Designing a minibinder for a DUF247 domain protein

An asparagine stands among leucines and a methionine on one helix of our target, a DUF247 domain protein from Trifolieae. Its amide offers hydrogen bonds in otherwise oily surroundings, and a 68-residue minibinder is modelled against this patch. Every structure and binding outcome here is a computer prediction, with no assay behind it.

The target sequence: MSSSRLVDDINAMLNTAERIQLRSATELLEAGVRFKVNTKSKCLLDLRFSGGVLEIPQLTVADGTETLFWNMIALEQFHYPHESYILDYVTIMDFLINTGKDADILIQKEILENWFGDNHSVANMFNGFCKYIIHSNISPHFSILCKDLNAFC

The starting binder: MSPEERFALLLILAVKESFKEILSSSSDPDSDERKKAFRKLANQFKWYMKYRIGDDELVDSAMDFIMQ

A model of the two together, with the target as the first chain:
């Protein structure tokens, strides 16, 4: 593959890789979405949206959380390259938490517990996971979640 | 494998990787760097305890996965 074709391929991927679009927590709140902690599931990844309520399992961020996510992402990409549940989760969280204000909304609802510096540090952590990662597919669960949230707004 | 089981499996494997990194470190055990690494691992272990599925079959599956 020539370098020119590789660059063209990367650009084409970037132009079609906008499959996941989601408003921030602030924007969703302004649109009438209600946030609630999901206490029904032991799975961190079990986000649910129904009847205007977005239920999110509690996330505790502390020293070591970022490394844990990097390790889980790497292990998932290596062993389950077609089913990127962890990567989809961090992508959705990166959309939700753009700023410290977004994090404050989730903290107020007991969805986010932050032991890791200021709230901007949480937003930066999620941005770091998503930087230069190319999604080939989103899981059906998360695709439906994003579609329903966007339709509600 | 359910998404919950997948998450629990990936979590235990990720914690194990962090633990292996600490055990293979040549750093002075009393160093601030080593103490910080253990603090990070302790926080990761809290996640493991929170999300673990206490099932011998899941533990066996995790061990089989590691041994591949």
């Amino acid at each position: 593959m020539s370098s020119s074709r590789l660059v063209d391929d990367i650009n084409a991927m970037l132009n079609t890789a906008e499959r996941i679009q989601l408003r921030s927590a602030t924007e969703l709140l302004e649109a009438g979405v209600r946030f609630k902690v999901n206490t029904k599931s032991k799975c961190l990844l079990d986000l649910r949206f129904s009847g205007g309520v977005l239920e999110i399992p509690q996330l505790t961020v502390a020293d070591g959380t970022e490394t844990l996510f990097w390790n889980m992402i790497a292990l998932e990409q290596f062993h389950y390259p077609h089913e990127s549940y962890i990567l989809d989760y961090v992508t959705i969280m990166d959309f939700l938490i753009n700023t410290g204000k977004d994090a404050d909304i989730l903290i107020q609802k007991e969805i986010l517990e932050n032991w890791f510096g200021d709230n901007h540090s949480v937003a930066n952590m999620f941005n770091g996971f998503c930087k230069y990662i190319i999604h080939s597919n989103i899981s059906p669960h998360f695709s439906i979640l994003c579609k329903d949230l966007n339709a509600f707004c | 494998m359910s998404p919950e089981e997948r998450f629990a499996l990936l979590l235990i494997l990720a914690v194990k990787e962090s633990f292996k990194e600490i055990l293979s470190s040549s750093s002075d055990p009393d160093s601030d760097e080593r103490k910080k690494a253990f603090r990070k691992l302790a926080n990761q272990f809290k996640w493991y305890m929170k999300y673990r599925i206490g099932d011998d079959e899941l533990v066996d599956s995790a061990m089989d996965f590691i041994m591949q």

That asparagine is the target's N71. The binder's first helix runs past it, while its second lies along the target's stretch from Q58 to L68. Each round mutates the binder and compares the result with the parent sequence, the best design so far.

We begin with P to I at position 3, E to Q at position 21 and R to Y at position 52. P3 grazes the target's C43, R52 grazes its K42, and E21 has no steady partner. What happens to predicted binding? It goes up, and this becomes the parent sequence. In a shifted pose, I3 meets the target's L45 and Y85, Q21 hydrogen-bonds to N71, and Y52 rests on L44 and bonds to the Q58 backbone. Any of the three could be helping.

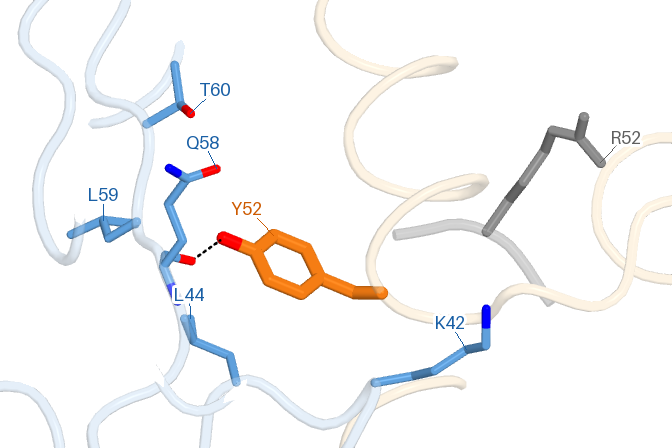
R to Y at position 52 near the target's L44 and Q58, with the old binder laid onto the new pose, the old side chain gray, the new orange and target residues blue. In every panel, a dashed line is a polar contact in that particular model; a bond that most other predictions lack is treated as absent in the text.

Next come V to F at position 15, E to I at position 17 and Q to A at position 44. V15 touches the target's L68, E17 its N71, and Q44 its A62 and G64 backbone. Is modelled binding stronger or weaker? Far weaker. F15 stays on the target's L68 and I17 moves to L75, while A44 holds nothing. The lost backbone hydrogen bond and the bulkier F15 are both suspects.

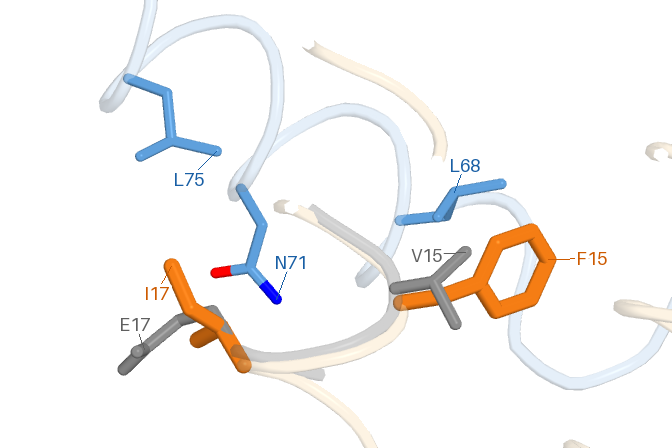
E to I at position 17 and V to F at position 15, with the target's L68, N71 and L75.

S to Q at position 18 replaces a serine that hydrogen-bonds to the target's N71. Is predicted binding up, down or flat? Sharply down. Q18 lies against the target's T67 and the bond is gone. Glutamine is polar too, but probably too long for serine's job.

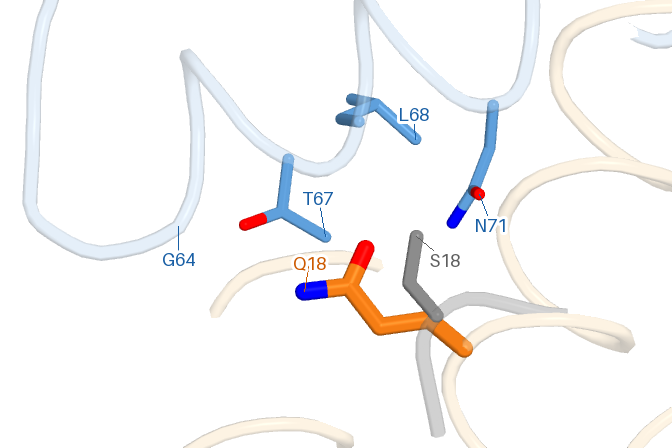
S to Q at position 18, with the target's T67 and N71.

Now take L to K at position 10 and Y to W at position 52. L10 sits on the target's L75 and E76, and Y52 on its L44 and Q58. Does this damage binding? No, the prediction is about level, and the parent sequence stays. The pose is different, however. K10 forms a salt bridge with the target's E83, and W52 nestles among L44, L45, F69, M72 and their neighbors. This looks like an alternative fit of similar merit.

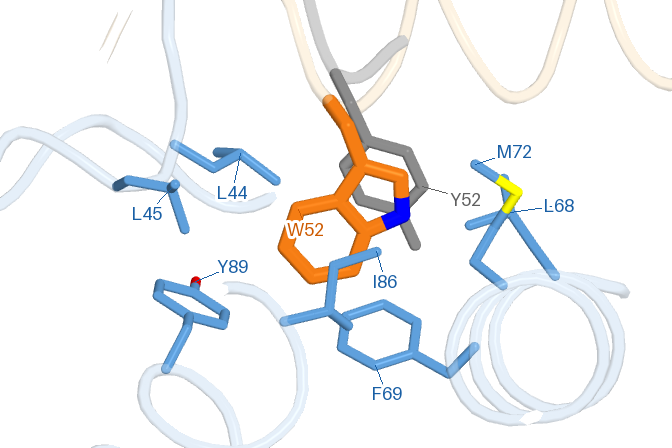
Y to W at position 52 among the target's L44, F69 and M72, with the old binder laid onto the new pose.

The next round makes R to D at position 6, F to Y at position 7 and F to A at position 45. R6 pairs with the target's E83, F7 covers its C43, L44, L45 and I86, and F45 touches its G64 and L68. What becomes of predicted binding? It collapses, leaving no reliable pose. An acid facing an acid, a hydroxyl in an oily patch and a missing ring could each be responsible.

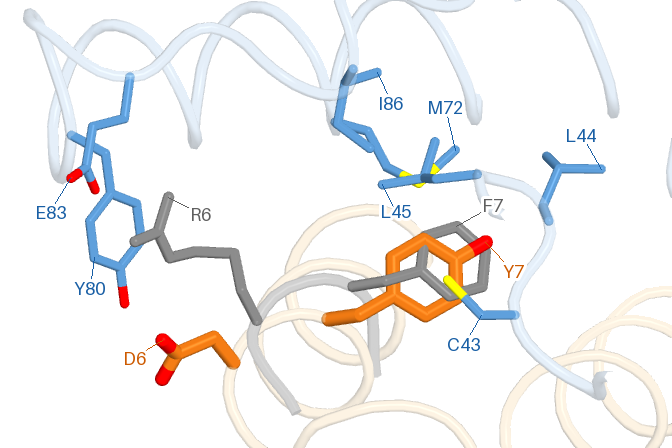
F to Y at position 7 and R to D at position 6 near the target's L45 and E83, with the variant laid onto the parent's pose.

V to F at position 15 returns alone, replacing the valine against the target's L68. Stronger or weaker in the model? Much weaker. F15 still touches that leucine, but the binder's L11 loses the target's M72 and its Q21 loses N71. The ring seems to pry the helix away, which could also account for the second round.

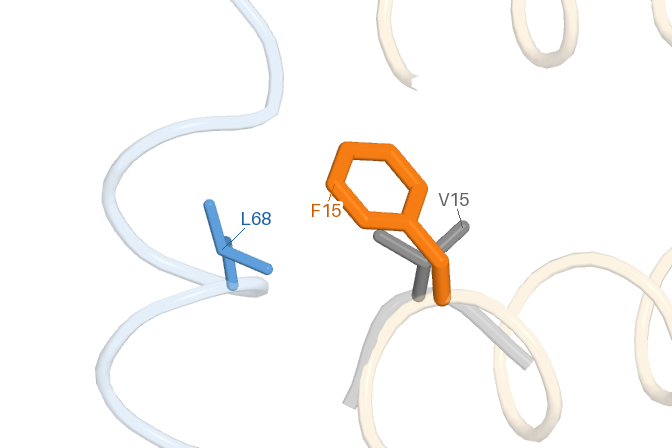
V to F at position 15, beside the target's L68.

I to L at position 53 changes a loop residue that only brushes the target's K42. Up, down or flat? Predicted binding is up, and we have a new parent sequence. L53 has no steady partner, although the binder's L41 now reaches the target's D63 and its Y51 leans on Q58. The contacts do not clearly explain the gain.

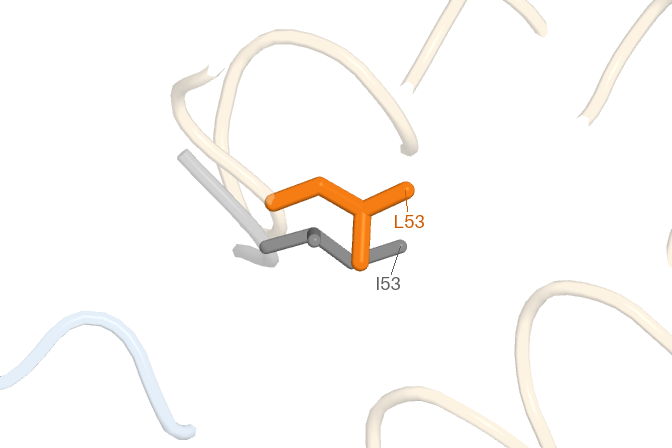
I to L at position 53, with no target residue near enough to draw.

Then come E to L at position 17 and Y to K at position 51. E17 rests on the target's N71, and Y51 hydrogen-bonds to its Q58. Does binding suffer? It is predicted to hold steady, so the parent sequence remains. L17 touches the target's N71 and L75, and K51 keeps the Q58 bond. Each newcomer apparently covers its predecessor's role.

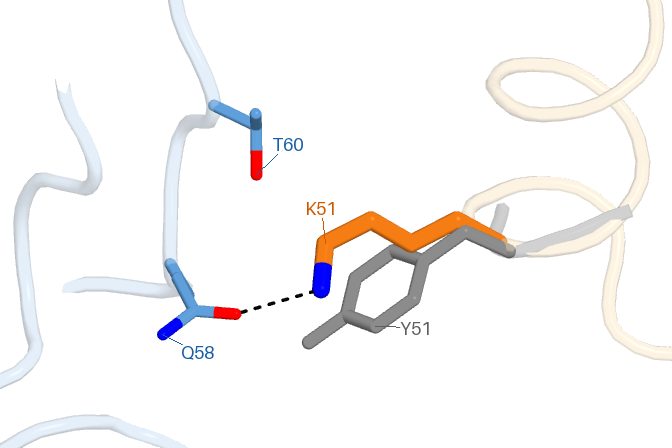
Y to K at position 51, with the target's Q58 and T60.

Another round combines L to A at position 13, S to Q at position 18 and D to E at position 32. L13 skims the target's L75, S18 bonds to its N71, and D32 has no steady contact. What does predicted binding do? It falls steeply. A13 and E32 change little at the interface, while Q18 again trades the target's N71 for T67, likely reason enough.

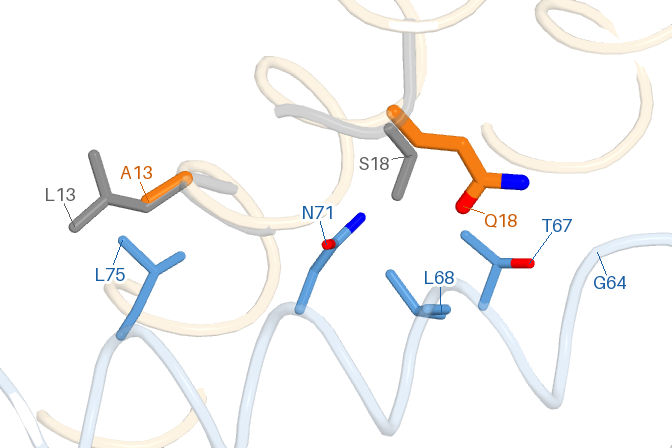
S to Q at position 18 and L to A at position 13, with the target's T67, N71 and L75.

Consider Q to K at position 44 with L to H at position 53. Q44 hydrogen-bonds to the target's G64 backbone, and L53 has no regular partner. Is the predicted grip stronger or weaker? Far weaker, with no dependable pose. Lysine may be a poor substitute for that neutral amide, though the histidine could share the blame.

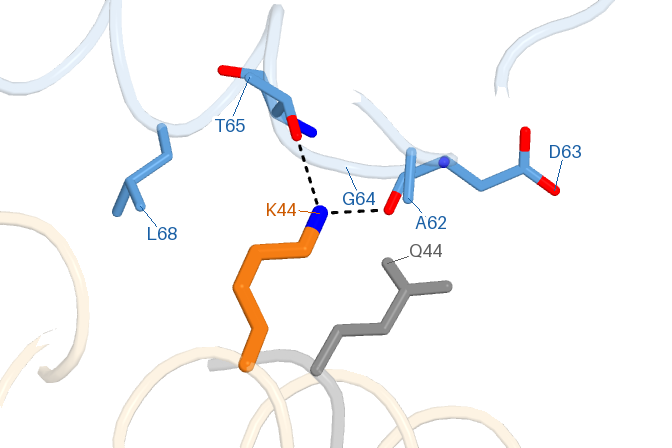
Q to K at position 44, with the target's D63 and G64.

Now we have I to W at position 3, L to I at position 13 and E to H at position 17. I3 lies on the target's L45 and Y85, L13 just reaches its L75, and E17 touches its N71. Does modelled binding rise, fall or hold? It falls a long way. W3 adds the target's D46 and H141, and I13 and H17 both settle on L75. Touching more residues need not mean fitting better, and the cause is unclear.

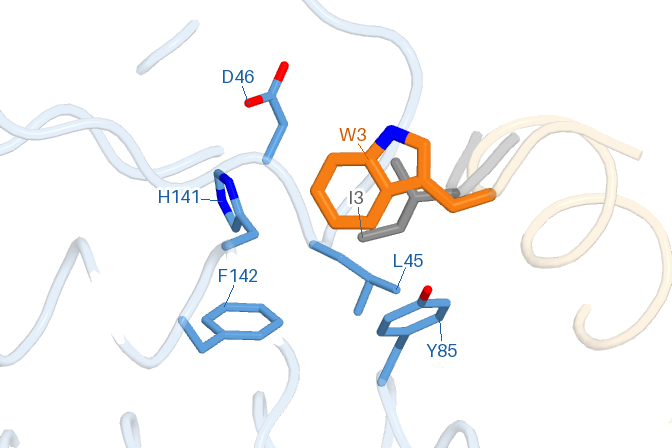
I to W at position 3, with the target's L45, D46, Y85 and H141.

Next are I to Y at position 3, Q to S at position 21 and L to H at position 41. I3 contacts the target's L45 and Y85, Q21 bonds to its N71, and L41 touches its D63. Is binding harmed? Yes, badly, in the prediction. Y3 gains a hydrogen bond to the target's D46, but S21 loses N71 and H41 only skims D63 and G64. Those losses may outweigh the gain, or a ring may not suit position 3.

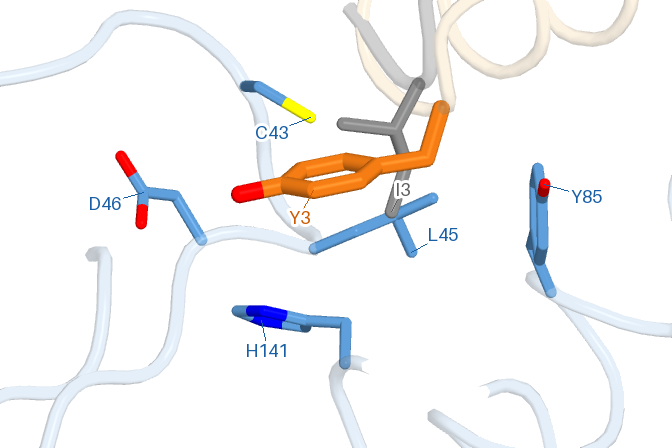
I to Y at position 3, with the target's L45, D46 and Y85.

The following variant has E to L at position 17, Y to T at position 48 and L to N at position 53. E17 touches the target's N71, Y48 rests on its L68 and hydrogen-bonds to T65 and the T60 backbone, and L53 has no steady partner. What happens to computed binding? It drops heavily. L17 keeps its contact, while T48 and N53 hold nothing. Since L17 was tolerated earlier, losing tyrosine's reach is the leading suspect.

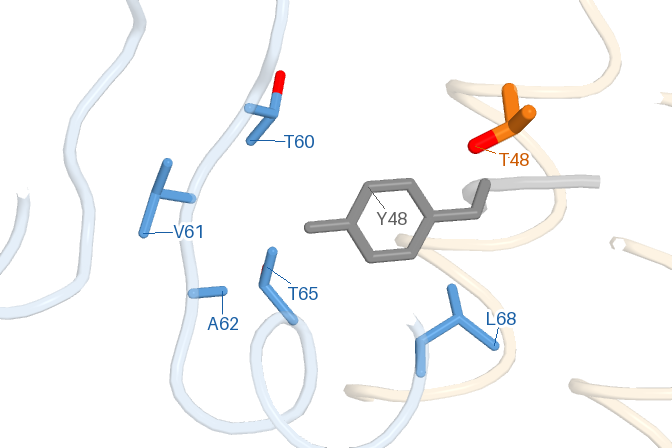
Y to T at position 48, with the target's T60, T65 and L68.

Take E to K at position 4, V to K at position 15 and K to R at position 40. E4 touches the target's C43 near the like-charged D46, V15 grazes its L68, and K40 forms a salt bridge with its D63. Stronger or weaker? Predicted binding is far weaker, and no convincing pose emerges. K4 ought to relieve a repulsion, but a long, charged K15 beside a leucine may cost more. The effects cannot be separated here.

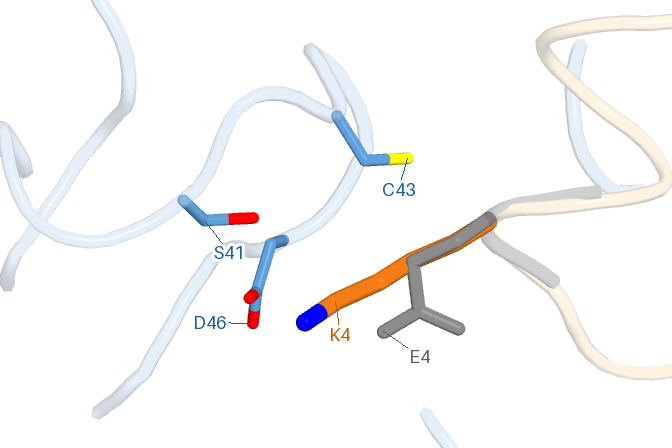
E to K at position 4, with the target's C43 and D46.

Y to M at position 52 comes with L to K at position 53. Y52 holds the target's L44 and Q58 backbone, while L53 has no lasting contact. Up, down or flat? Down, by prediction. M52 keeps neither partner, and K53 merely brushes the target's K42. Methionine has neither ring nor hydroxyl, which plausibly explains the loss.

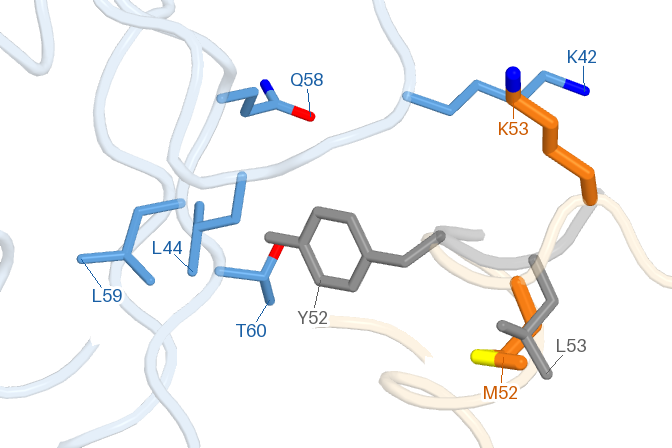
Y to M at position 52 and L to K at position 53, with the target's K42, L44 and Q58.

Then we try L to M at position 11, F to N at position 45 and G to W at position 54. L11 sits against the target's L68 and M72, F45 against its G64, and G54 faintly touches its K42. Does this hurt? Predicted binding suffers greatly. W54 leans on the target's K42, but M11 scarcely reaches its partners and N45 has none. Poorer hydrophobic packing on both helices is a likely cause.

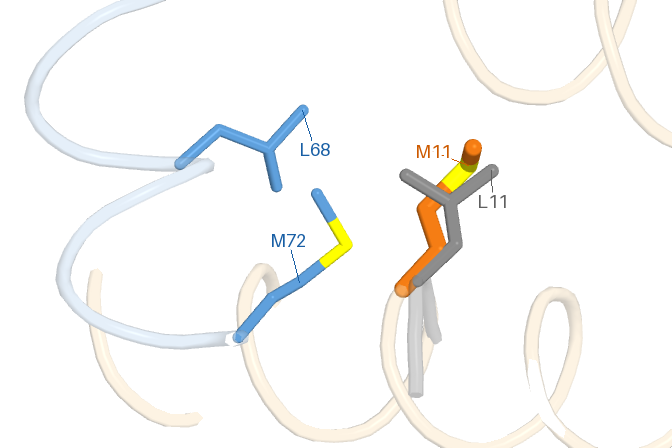
L to M at position 11, with the target's L68 and M72.

Now come I to L at position 3, A to V at position 14 and Y to H at position 51. I3 touches the target's L45 and Y85, A14 its N71 and M72, and Y51 its Q58. What happens to modelled binding? It plunges, with no trustworthy pose. A branched valine may be too big where alanine already meets the target's helix, although the other mutations could contribute.

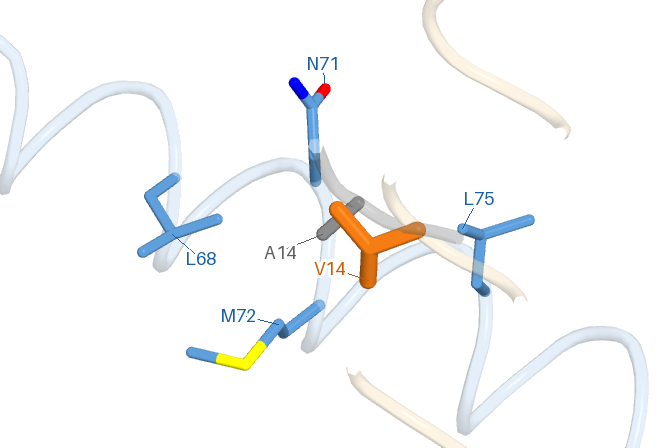
A to V at position 14, with the target's N71 and M72.

A to G at position 14 is paired with G to P at position 54. A14 presses on the target's N71 and M72, and G54 grazes its K42. Is predicted binding stronger or weaker? Stronger, making this the parent sequence. G14 lightly touches the target's L68, N71, M72 and L75, and P54 still grazes K42. The binder's I3 gains the target's H141, and its R6 and K50 gain hydrogen bonds at E83 and K42. Glycine may let the helices settle together, or proline may steady the loop.

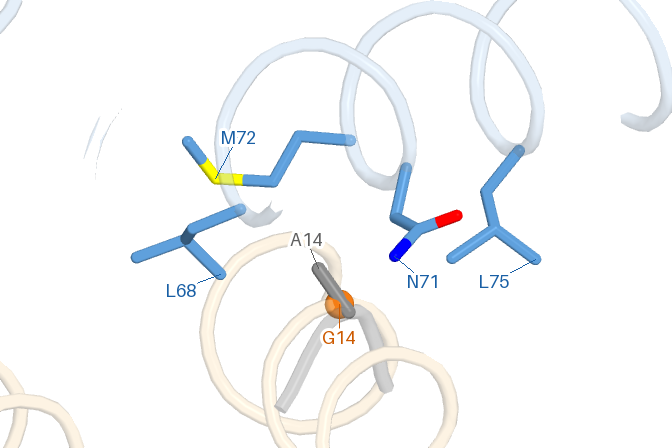
A to G at position 14, with the target's L68, N71, M72 and L75.

G to Y at position 14 replaces the glycine that skims the target's helix around N71. Does predicted binding go up, down or nowhere? Far down, and the model finds no credible pose. There is probably no room for a ring between the two helices.

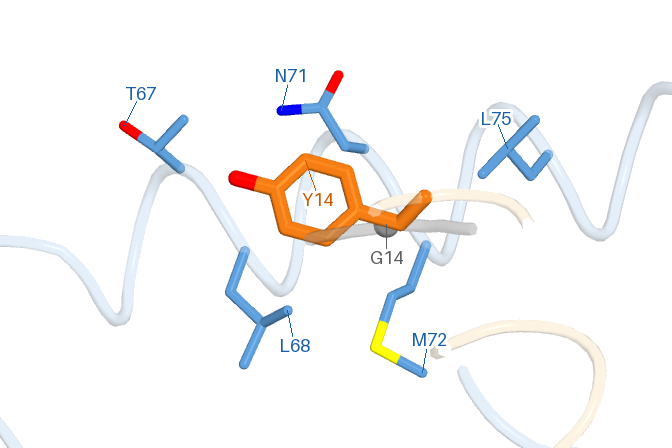
G to Y at position 14, with the target's L68, N71, M72 and L75.

The best design carries I3, G14, Q21, Y52, L53 and P54 as its changes from the start. It is predicted to bind far better than the starting binder, and its interface is modelled with confidence.

Its sequence: MSIEERFALLLILGVKESFKQILSSSSDPDSDERKKAFRKLANQFKWYMKYYLPDDELVDSAMDFIMQ

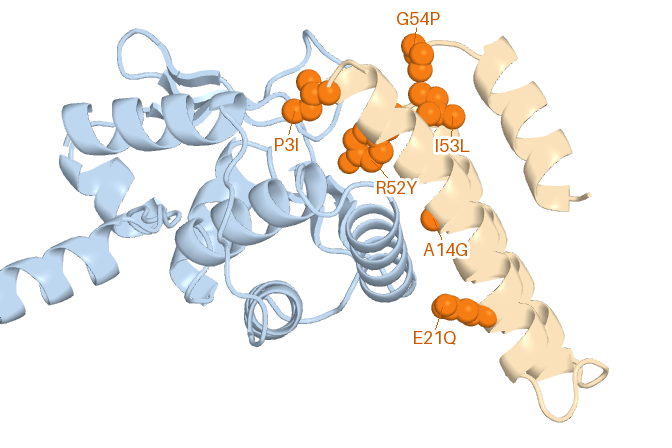
The final complex, with the target pale blue, the binder pale orange and side chains that differ from the start as orange spheres.

What does this target want? On the binder's first helix, the predictions favor a tiny residue at position 14, a compact one at 15, and serine at 18 with glutamine at 21 to hydrogen-bond to the target's N71. Hydrophobic I3, F7, L10 and L11 cover the target's L44, L45, L68, M72, L75 and Y85, while R6 pairs with its E83.

On the second helix, the favored design uses K40 against the target's D63, an amide at 44 for its G64 backbone, and phenylalanine at 45 on its G64 and L68. Tyrosines at 48 and 52 combine packing with hydrogen bonds to the target's T60 and Q58 backbone, followed by leucine and proline in the loop. Positions 17 and 51 seem more forgiving.

The clearest things to avoid in these predictions are rings at positions 14 and 15 and glutamine in place of S18. Rings at position 3, and removing those at 45, 48 or 52, also look unpromising, though they were tested only alongside other mutations.